Researcher: The binder covers a patch of strands and loops on a bacterial RNA-binding protein, where aromatic and other nonpolar side chains lie beside charged ones.

The target is: MAQTEHNDVILESTITCPHCGHQQLERMPVNACVHFYDCVGCGQMLRPRPGDCCVFCSYGSVKCPSCQ

The starting nanobody, numbered sequentially, is: QVQLVESGGGLVQAGGSLRLSCAASGRTSSIYYMGWFRQAPGKEREIVGAINLEYGAPYYADSVRGRVTISRDYAQNTVYLQMNSLKPEDTAVYYCAALLTRPGLSYVYEDKYDYWGQGTQVTVSS

Folding the sequences together gives this model.
Amino acid sequence: MAQTEHNDVILESTITCPHCGHQQLERMPVNACVHFYDCVGCGQMLRPRPGDCCVFCSYGSVKCPSCQ
Amino acid sequence: QVQLVESGGGLVQAGGSLRLSCAASGRTSSIYYMGWFRQAPGKEREIVGAINLEYGAPYYADSVRGRVTISRDYAQNTVYLQMNSLKPEDTAVYYCAALLTRPGLSYVYEDKYDYWGQGTQVTVSS
Repeated sequence: MAQTEHNDVILESTITCPHCGHQQLERMPVNACVHFYDCVGCGQMLRPRPGDCCVFCSYGSVKCPSCQ
Repeated sequence: QVQLVESGGGLVQAGGSLRLSCAASGRTSSIYYMGWFRQAPGKEREIVGAINLEYGAPYYADSVRGRVTISRDYAQNTVYLQMNSLKPEDTAVYYCAALLTRPGLSYVYEDKYDYWGQGTQVTVSS
């Protein structure tokens, strides 16, 4: 990864599905918030919890880039 | 096998509106997401937005936030991209794409899409 303004931003985040417990490492997009995500393990659609801006803020080990 | 045909492109003045259509045919029941992408001259193709066909949940790139709406006509296997407040920088070839699988974030990334239309030109004049 070339040096950018975002070199302090972590782009990898592990989503833990609240329904089945599956853990999936994902690379987060830097130019958009992810508002829905299909669980790789069980296929259920995840949406942010009330008050969270994206699925990574709700279920990820690292918040989305815009919330870091 | 899925075929996609875009239509509705054309020349429009800045500040204007345009609605693009993507008609899908073939094994359309296998499609999980329909995406809209665009490629401006000299630039890489980028996502504009996508819609989940099971839940109807749309996704939009930040560059078009607040100016576009993706909708569907389920009975006609057609997805629409309504673009408002058009700017000269929106000038591009717009592509429709279909994603038949649903691993995680696949709908965000163009290299995950299985079928592509030929594109329709949108030109925004000042």

Modeller: Every structure and outcome here reflects a prediction of the interface, not a laboratory measurement.

Researcher: Binder Ala57 touches target Phe36, Pro103 grazes target Val40, and Val108 meets target Pro29. True or false: A57Y, P103H and V108Y together would boost affinity.

Modeller: True, predicted affinity rises, and this becomes the working design. Tyr57 adds target Met45 and Arg47, His103 rests against Val40, and Tyr108 adds Ala32. The larger rings probably cover more surface, outweighing two hydrogen bonds lost elsewhere, though no single replacement can take the credit.

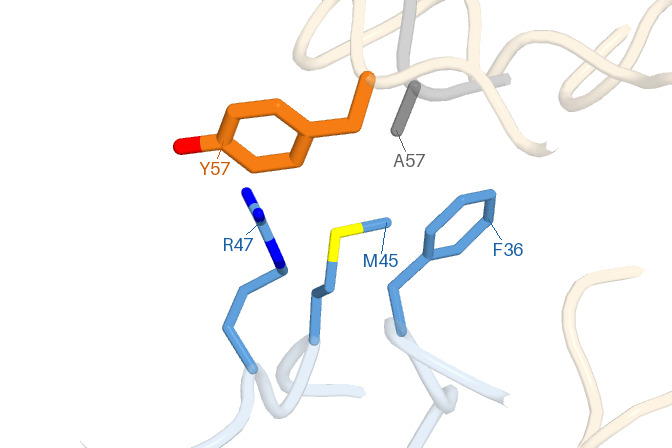
A57Y beside target Phe36, Met45 and Arg47, with the old side chain gray, the new orange and target residues blue. In every panel, a dashed line is a polar contact in that particular model; the text follows the consensus of the predictions, so the two can differ.

Researcher: Binder Tyr33 contacts target Phe36 and hydrogen-bonds to Asp38. In CDR3, Gly104 bonds backbone to backbone with Asp38, and Leu105 touches target Val34, Tyr37 and Phe56. What's the verdict on Y33P, G104E and L105P?

Modeller: Very unfavorable: predicted binding is far weaker, with no reliable placement. Prolines restrict the backbone and glutamate may repel Asp38, so any of the three could contribute.

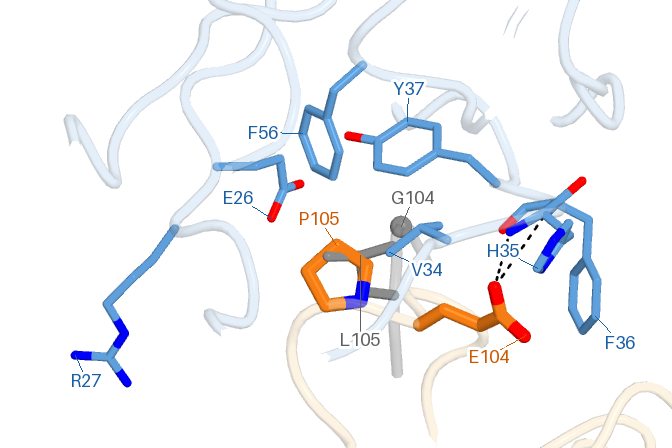
L105P and G104E near target Val34, Phe36, Tyr37 and Phe56.

Researcher: Binder Tyr107 lies against target Phe36 and hydrogen-bonds to its backbone. Would Y107R strengthen the grip?

Modeller: No, the modelled grip weakens. Arg107 forms a salt bridge with target Asp38, but the binder shifts and Tyr33 leaves Phe36. The charge pair apparently cannot replace the aromatic packing.

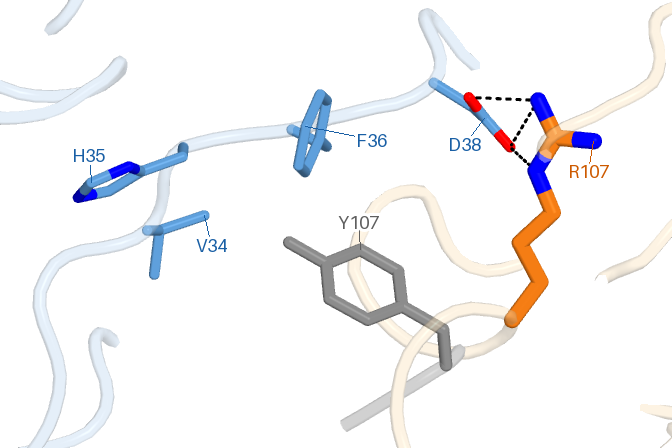
Y107R near target Phe36 and Asp38.

Researcher: Does Y107W, at that same Phe36 contact, improve or worsen binding?

Modeller: It improves predicted binding and joins the working design. Trp107 keeps both interactions with Phe36 and also reaches target Val34. A broader ring seems to suit this nonpolar surface.

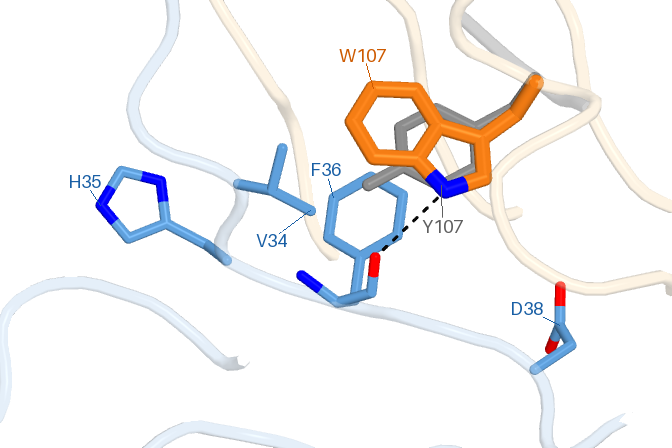
Y107W near target Val34 and Phe36.

Researcher: Binder Leu105 sits among target Val34, Tyr37 and Phe56. What's L105Y likely to do?

Modeller: Likely diminish binding. Tyr105 adds target Glu26, Pro29 and a hydrogen bond to Arg27's backbone, but binder Asn52, Tyr59 and Trp107 each lose a contact. The bulkier ring may disturb the fit elsewhere.

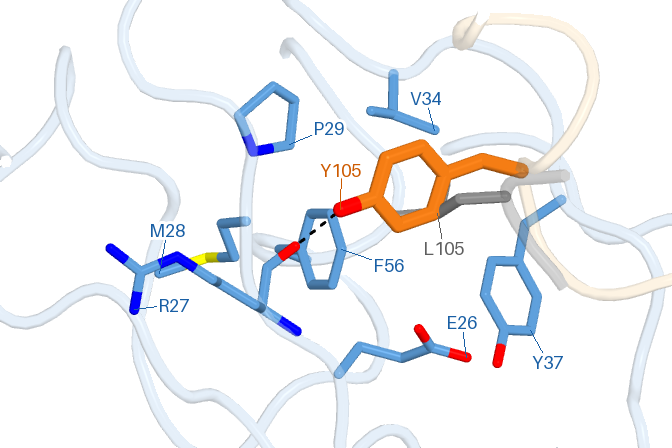
L105Y among target Glu26, Arg27, Pro29, Val34, Tyr37 and Phe56.

Researcher: Binder Tyr33, in CDR1, engages target Phe36 and Asp38. True or false: Y33E would boost affinity.

Modeller: False; predicted affinity drops sharply, and no convincing complex emerges. Glutamate removes the ring and presumably puts negative charge beside Asp38.

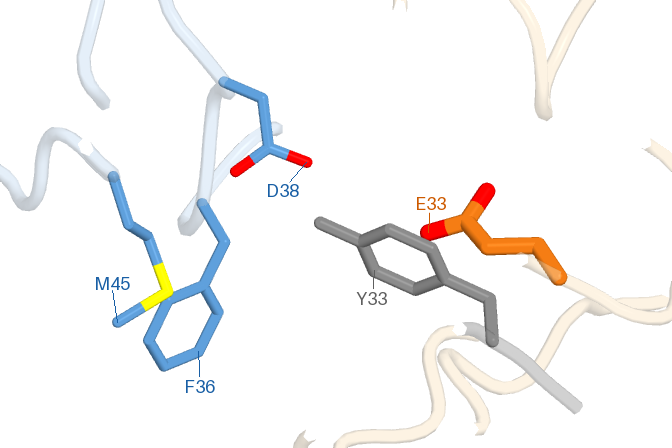
Y33E near target Phe36, Asp38 and Met45.

Researcher: Besides Tyr33 on that pair, binder Tyr55 touches target Met45, and Tyr59 touches Ala32 and Phe36. What's the verdict on Y33L, Y55H and Y59L?

Modeller: Much weaker predicted binding. His55 gains Phe36 and a hydrogen bond to Asp38, and Leu59 lies along target Val34, His35 and Phe36. But Leu33 makes no lasting contact and binder Gly104 loses its backbone bond. Those losses plausibly dominate, though the replacements aren't separated.

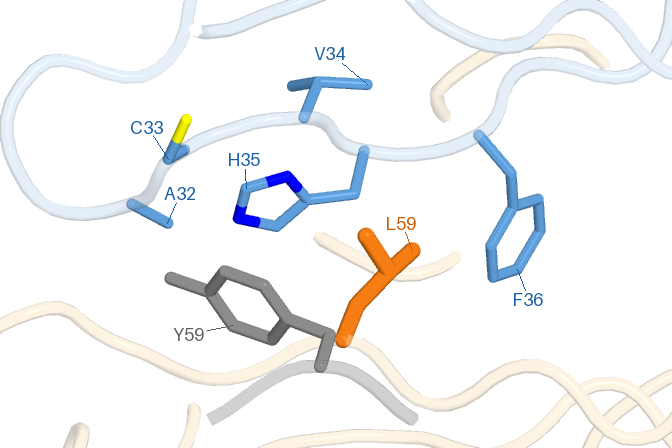
Y59L beside target Ala32, Val34, His35 and Phe36.

Researcher: Binder Asn52 and Tyr55, in CDR2, both touch target Met45. Would N52L and Y55D, with Y33W at the Phe36 and Asp38 contact, strengthen the grip?

Modeller: No, the modelled grip is far weaker. Trp33 finds no stable contact, Leu52 and Asp55 only skim the target, and binder Trp107 loses its bond to Phe36. An aromatic ring at 33 may not be enough, though all three replacements are suspects.

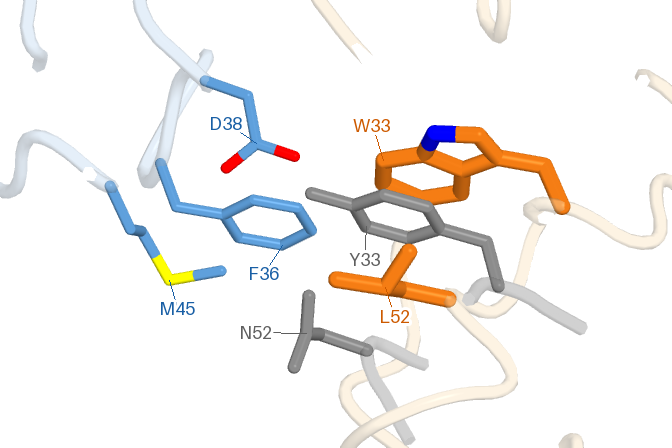
Y33W and N52L near target Phe36, Asp38 and Met45.

Researcher: Binder Pro58 only brushes target Phe36. Does P58I improve or worsen binding?

Modeller: It improves predicted binding and is carried forward. Ile58 also just brushes Phe36, so contacts don't explain the gain. Removing proline might let CDR2 settle differently.

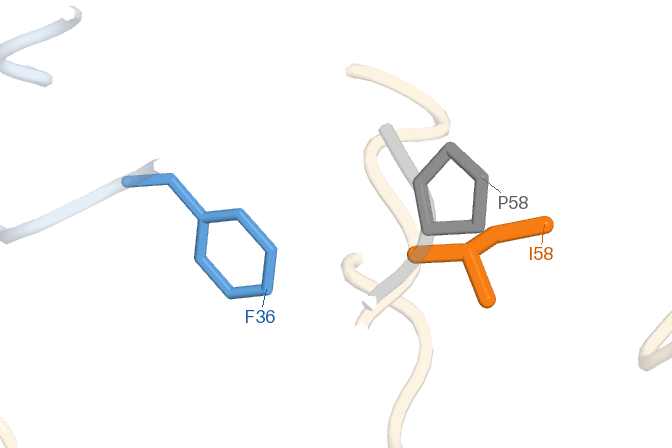
P58I near target Phe36.

Researcher: Binder Asn52 now only grazes target Met45. What's N52W likely to do?

Modeller: Likely diminish binding greatly. Trp52 presses against Met45 and binder Arg102 gains a salt bridge to Asp38, but Tyr55 loses Met45 and Tyr33 loses packing against Asp38. The large ring probably crowds its neighbors.

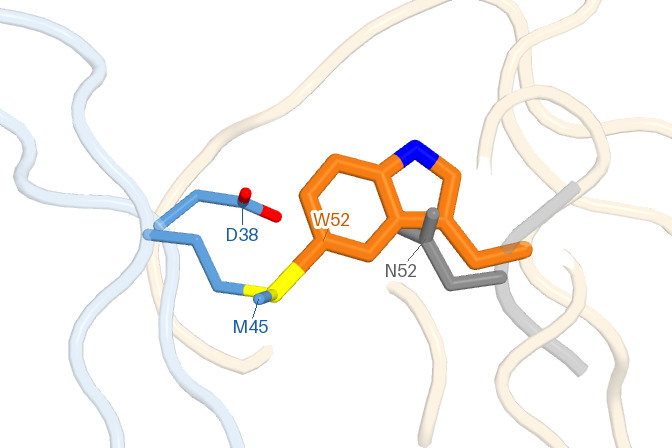
N52W near target Asp38 and Met45.

Researcher: Binder Tyr57 spans target Phe36, Met45 and Arg47, Gly104 bonds to Asp38, and Trp107 holds Phe36. True or false: Y57T, G104I and W107M would boost affinity.

Modeller: False; predicted affinity falls steeply. Thr57 keeps only Phe36, Ile104 trades the backbone bond for contact with Phe36 and Tyr37, and Met107 has no consistent partner. The binder shifts and Tyr33 loses its contacts, probably because several anchors go together.

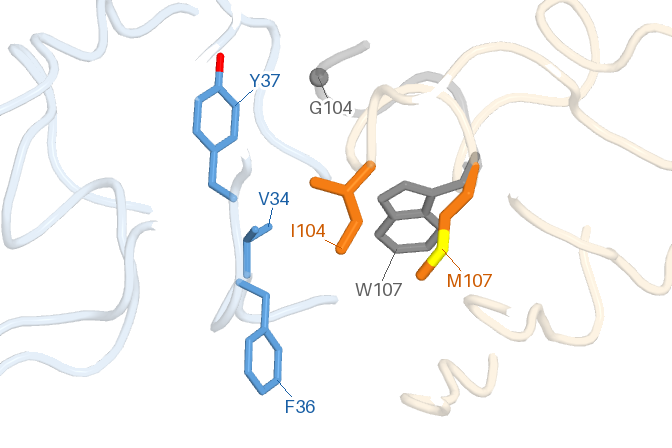
G104I and W107M near target Val34, Phe36 and Tyr37, with the old binder laid onto the new pose.

Researcher: Binder Tyr55 rests on target Met45. What's the verdict on Y55F?

Modeller: Indifferent: no real predicted change, so Tyr55 stays. Phe55 keeps the Met45 contact, suggesting the hydroxyl adds little.

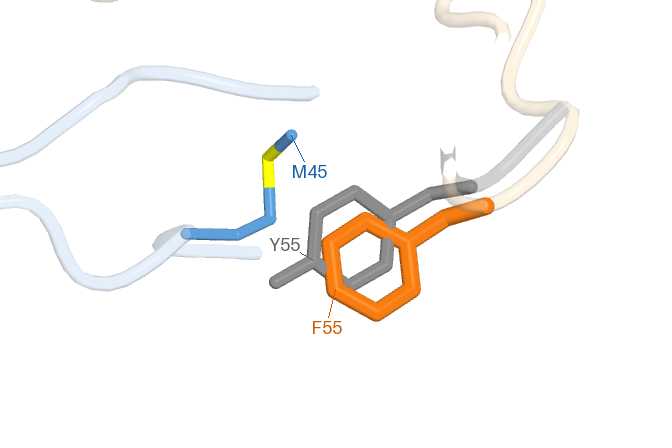
Y55F beside target Met45.

Researcher: Binder Ile58 hardly reaches target Phe36. Would I58F strengthen the grip?

Modeller: No, the modelled grip weakens. Phe58 is no more engaged with the target, so the contacts offer no explanation.

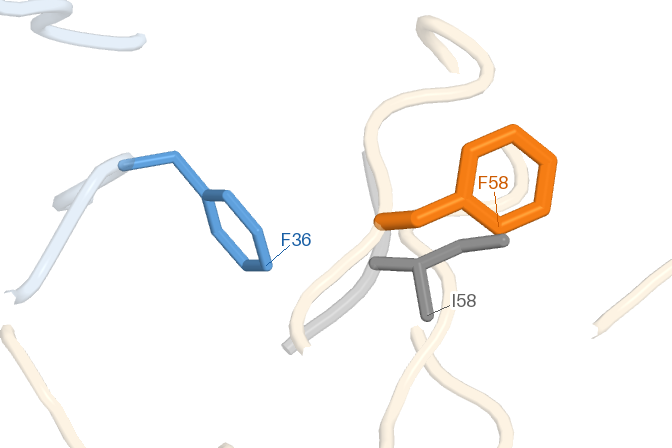
I58F near target Phe36.

Researcher: Back at binder Tyr33, against target Phe36 and Asp38, does Y33Q improve or worsen binding?

Modeller: It worsens predicted binding severely, leaving no dependable pose. Glutamine is neutral and can hydrogen-bond, so charge repulsion alone cannot explain this position's sensitivity. Tyrosine's ring and hydroxyl seem to be needed together.

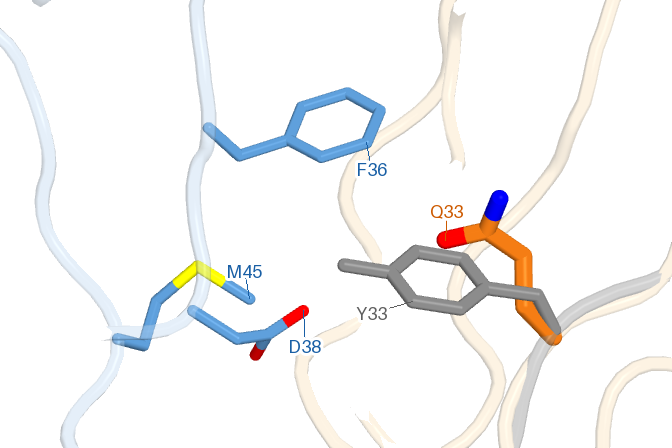
Y33Q near target Phe36, Asp38 and Met45, with the variant laid onto the earlier design's pose.

Researcher: Binder Tyr32 hydrogen-bonds to target Asp38, Arg102 touches Asp38 and Gly43, and Tyr108 covers Pro29 and Ala32. What are Y32N, R102P and Y108T likely to do?

Modeller: Likely diminish binding greatly. Asn32 and Thr108 lose steady contact, Pro102 keeps only Asp38, and binder His103 and Tyr109 also let go. The shorter side chains probably cannot reach, and proline may reshape CDR3.

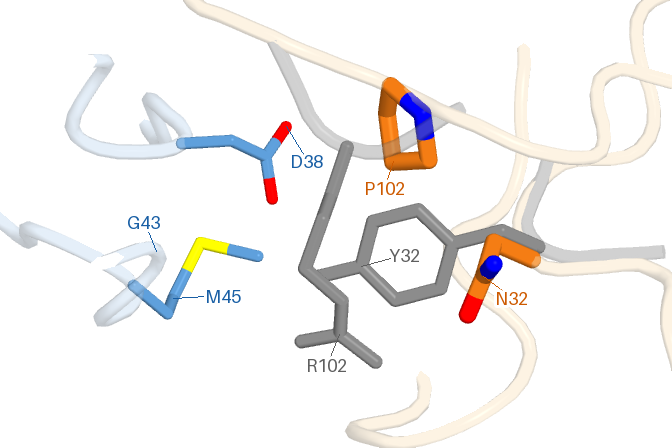
R102P and Y32N near target Asp38, Gly43 and Met45.

Researcher: Binder His103 touches target Val40, Tyr108 covers Pro29 and Ala32, and Tyr109 hydrogen-bonds to target Arg27's backbone. True or false: H103F, Y108F and Y109V would boost affinity.

Modeller: False; predicted affinity goes down. Both phenylalanines preserve the packing, while Val109 loses hold of the target. The missing hydrogen bond is the likeliest cause, though it isn't isolated.

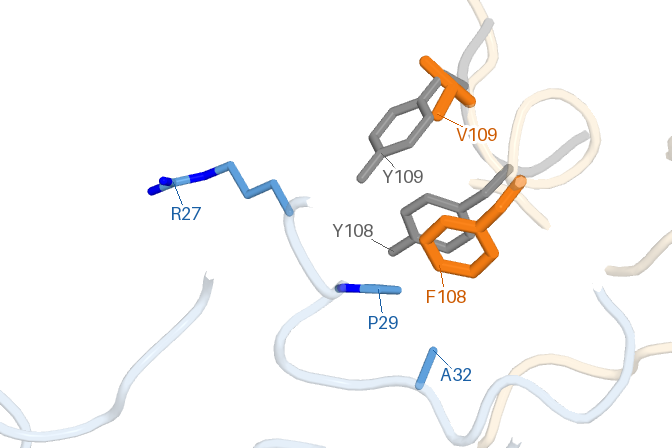
Y108F and Y109V near target Arg27, Pro29 and Ala32.

Researcher: Binder Gly104 pairs with the backbone of target Asp38. What's the verdict on G104P?

Modeller: Strongly unfavorable: far weaker predicted binding. Pro104 touches target Tyr37, Asp38 and Val40, but the backbone bond disappears, along with binder Tyr33's contacts. Proline has no amide hydrogen to donate, and side chains here may obstruct the close approach that glycine allows.

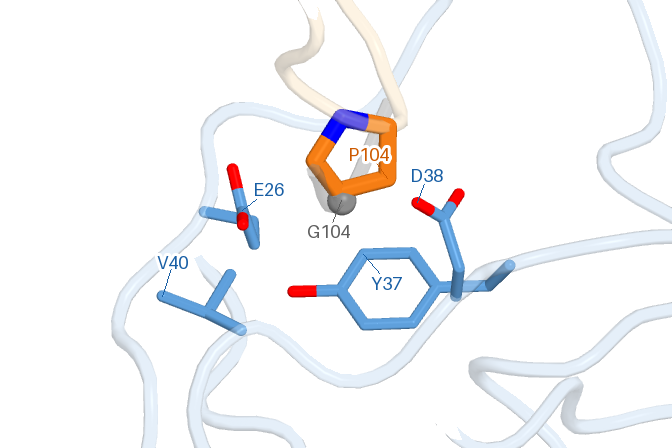
G104P near target Glu26, Tyr37, Asp38 and Val40.

Researcher: Which candidate is best overall?

Modeller: The working design with A57Y, P58I, P103H, Y107W and V108Y. Its interface is confidently modelled, and its predicted binding is far better than at the start.

Its sequence is: QVQLVESGGGLVQAGGSLRLSCAASGRTSSIYYMGWFRQAPGKEREIVGAINLEYGYIYYADSVRGRVTISRDYAQNTVYLQMNSLKPEDTAVYYCAALLTRHGLSWYYEDKYDYWGQGTQVTVSS

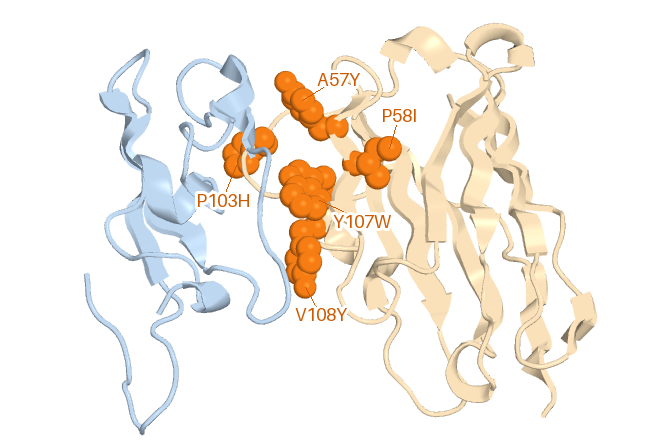
The final complex, target pale blue and binder pale orange, with side chains that differ from the start as orange spheres.

Researcher: What does this target want from a binder?

Modeller: The predictions favor aromatic packing around target Phe36 and hydrogen bonds to Asp38. On the binder, that means Tyr33 engaging both, Gly104 pairing with Asp38's backbone, and Trp107 against Phe36. Leu105 suits the nonpolar patch of target Val34, Tyr37 and Phe56. Rings at 55, 57, 59, 103 and 108 extend the coverage, Tyr32 and Tyr109 add hydrogen bonds, and isoleucine is preferred at 58 for unclear reasons.

The predictions disfavor replacing Tyr33 or Gly104, putting bulky rings at 52, 58 or 105, and trading the ring at 107 for a salt bridge. A new contact seems to help little when it displaces established ones.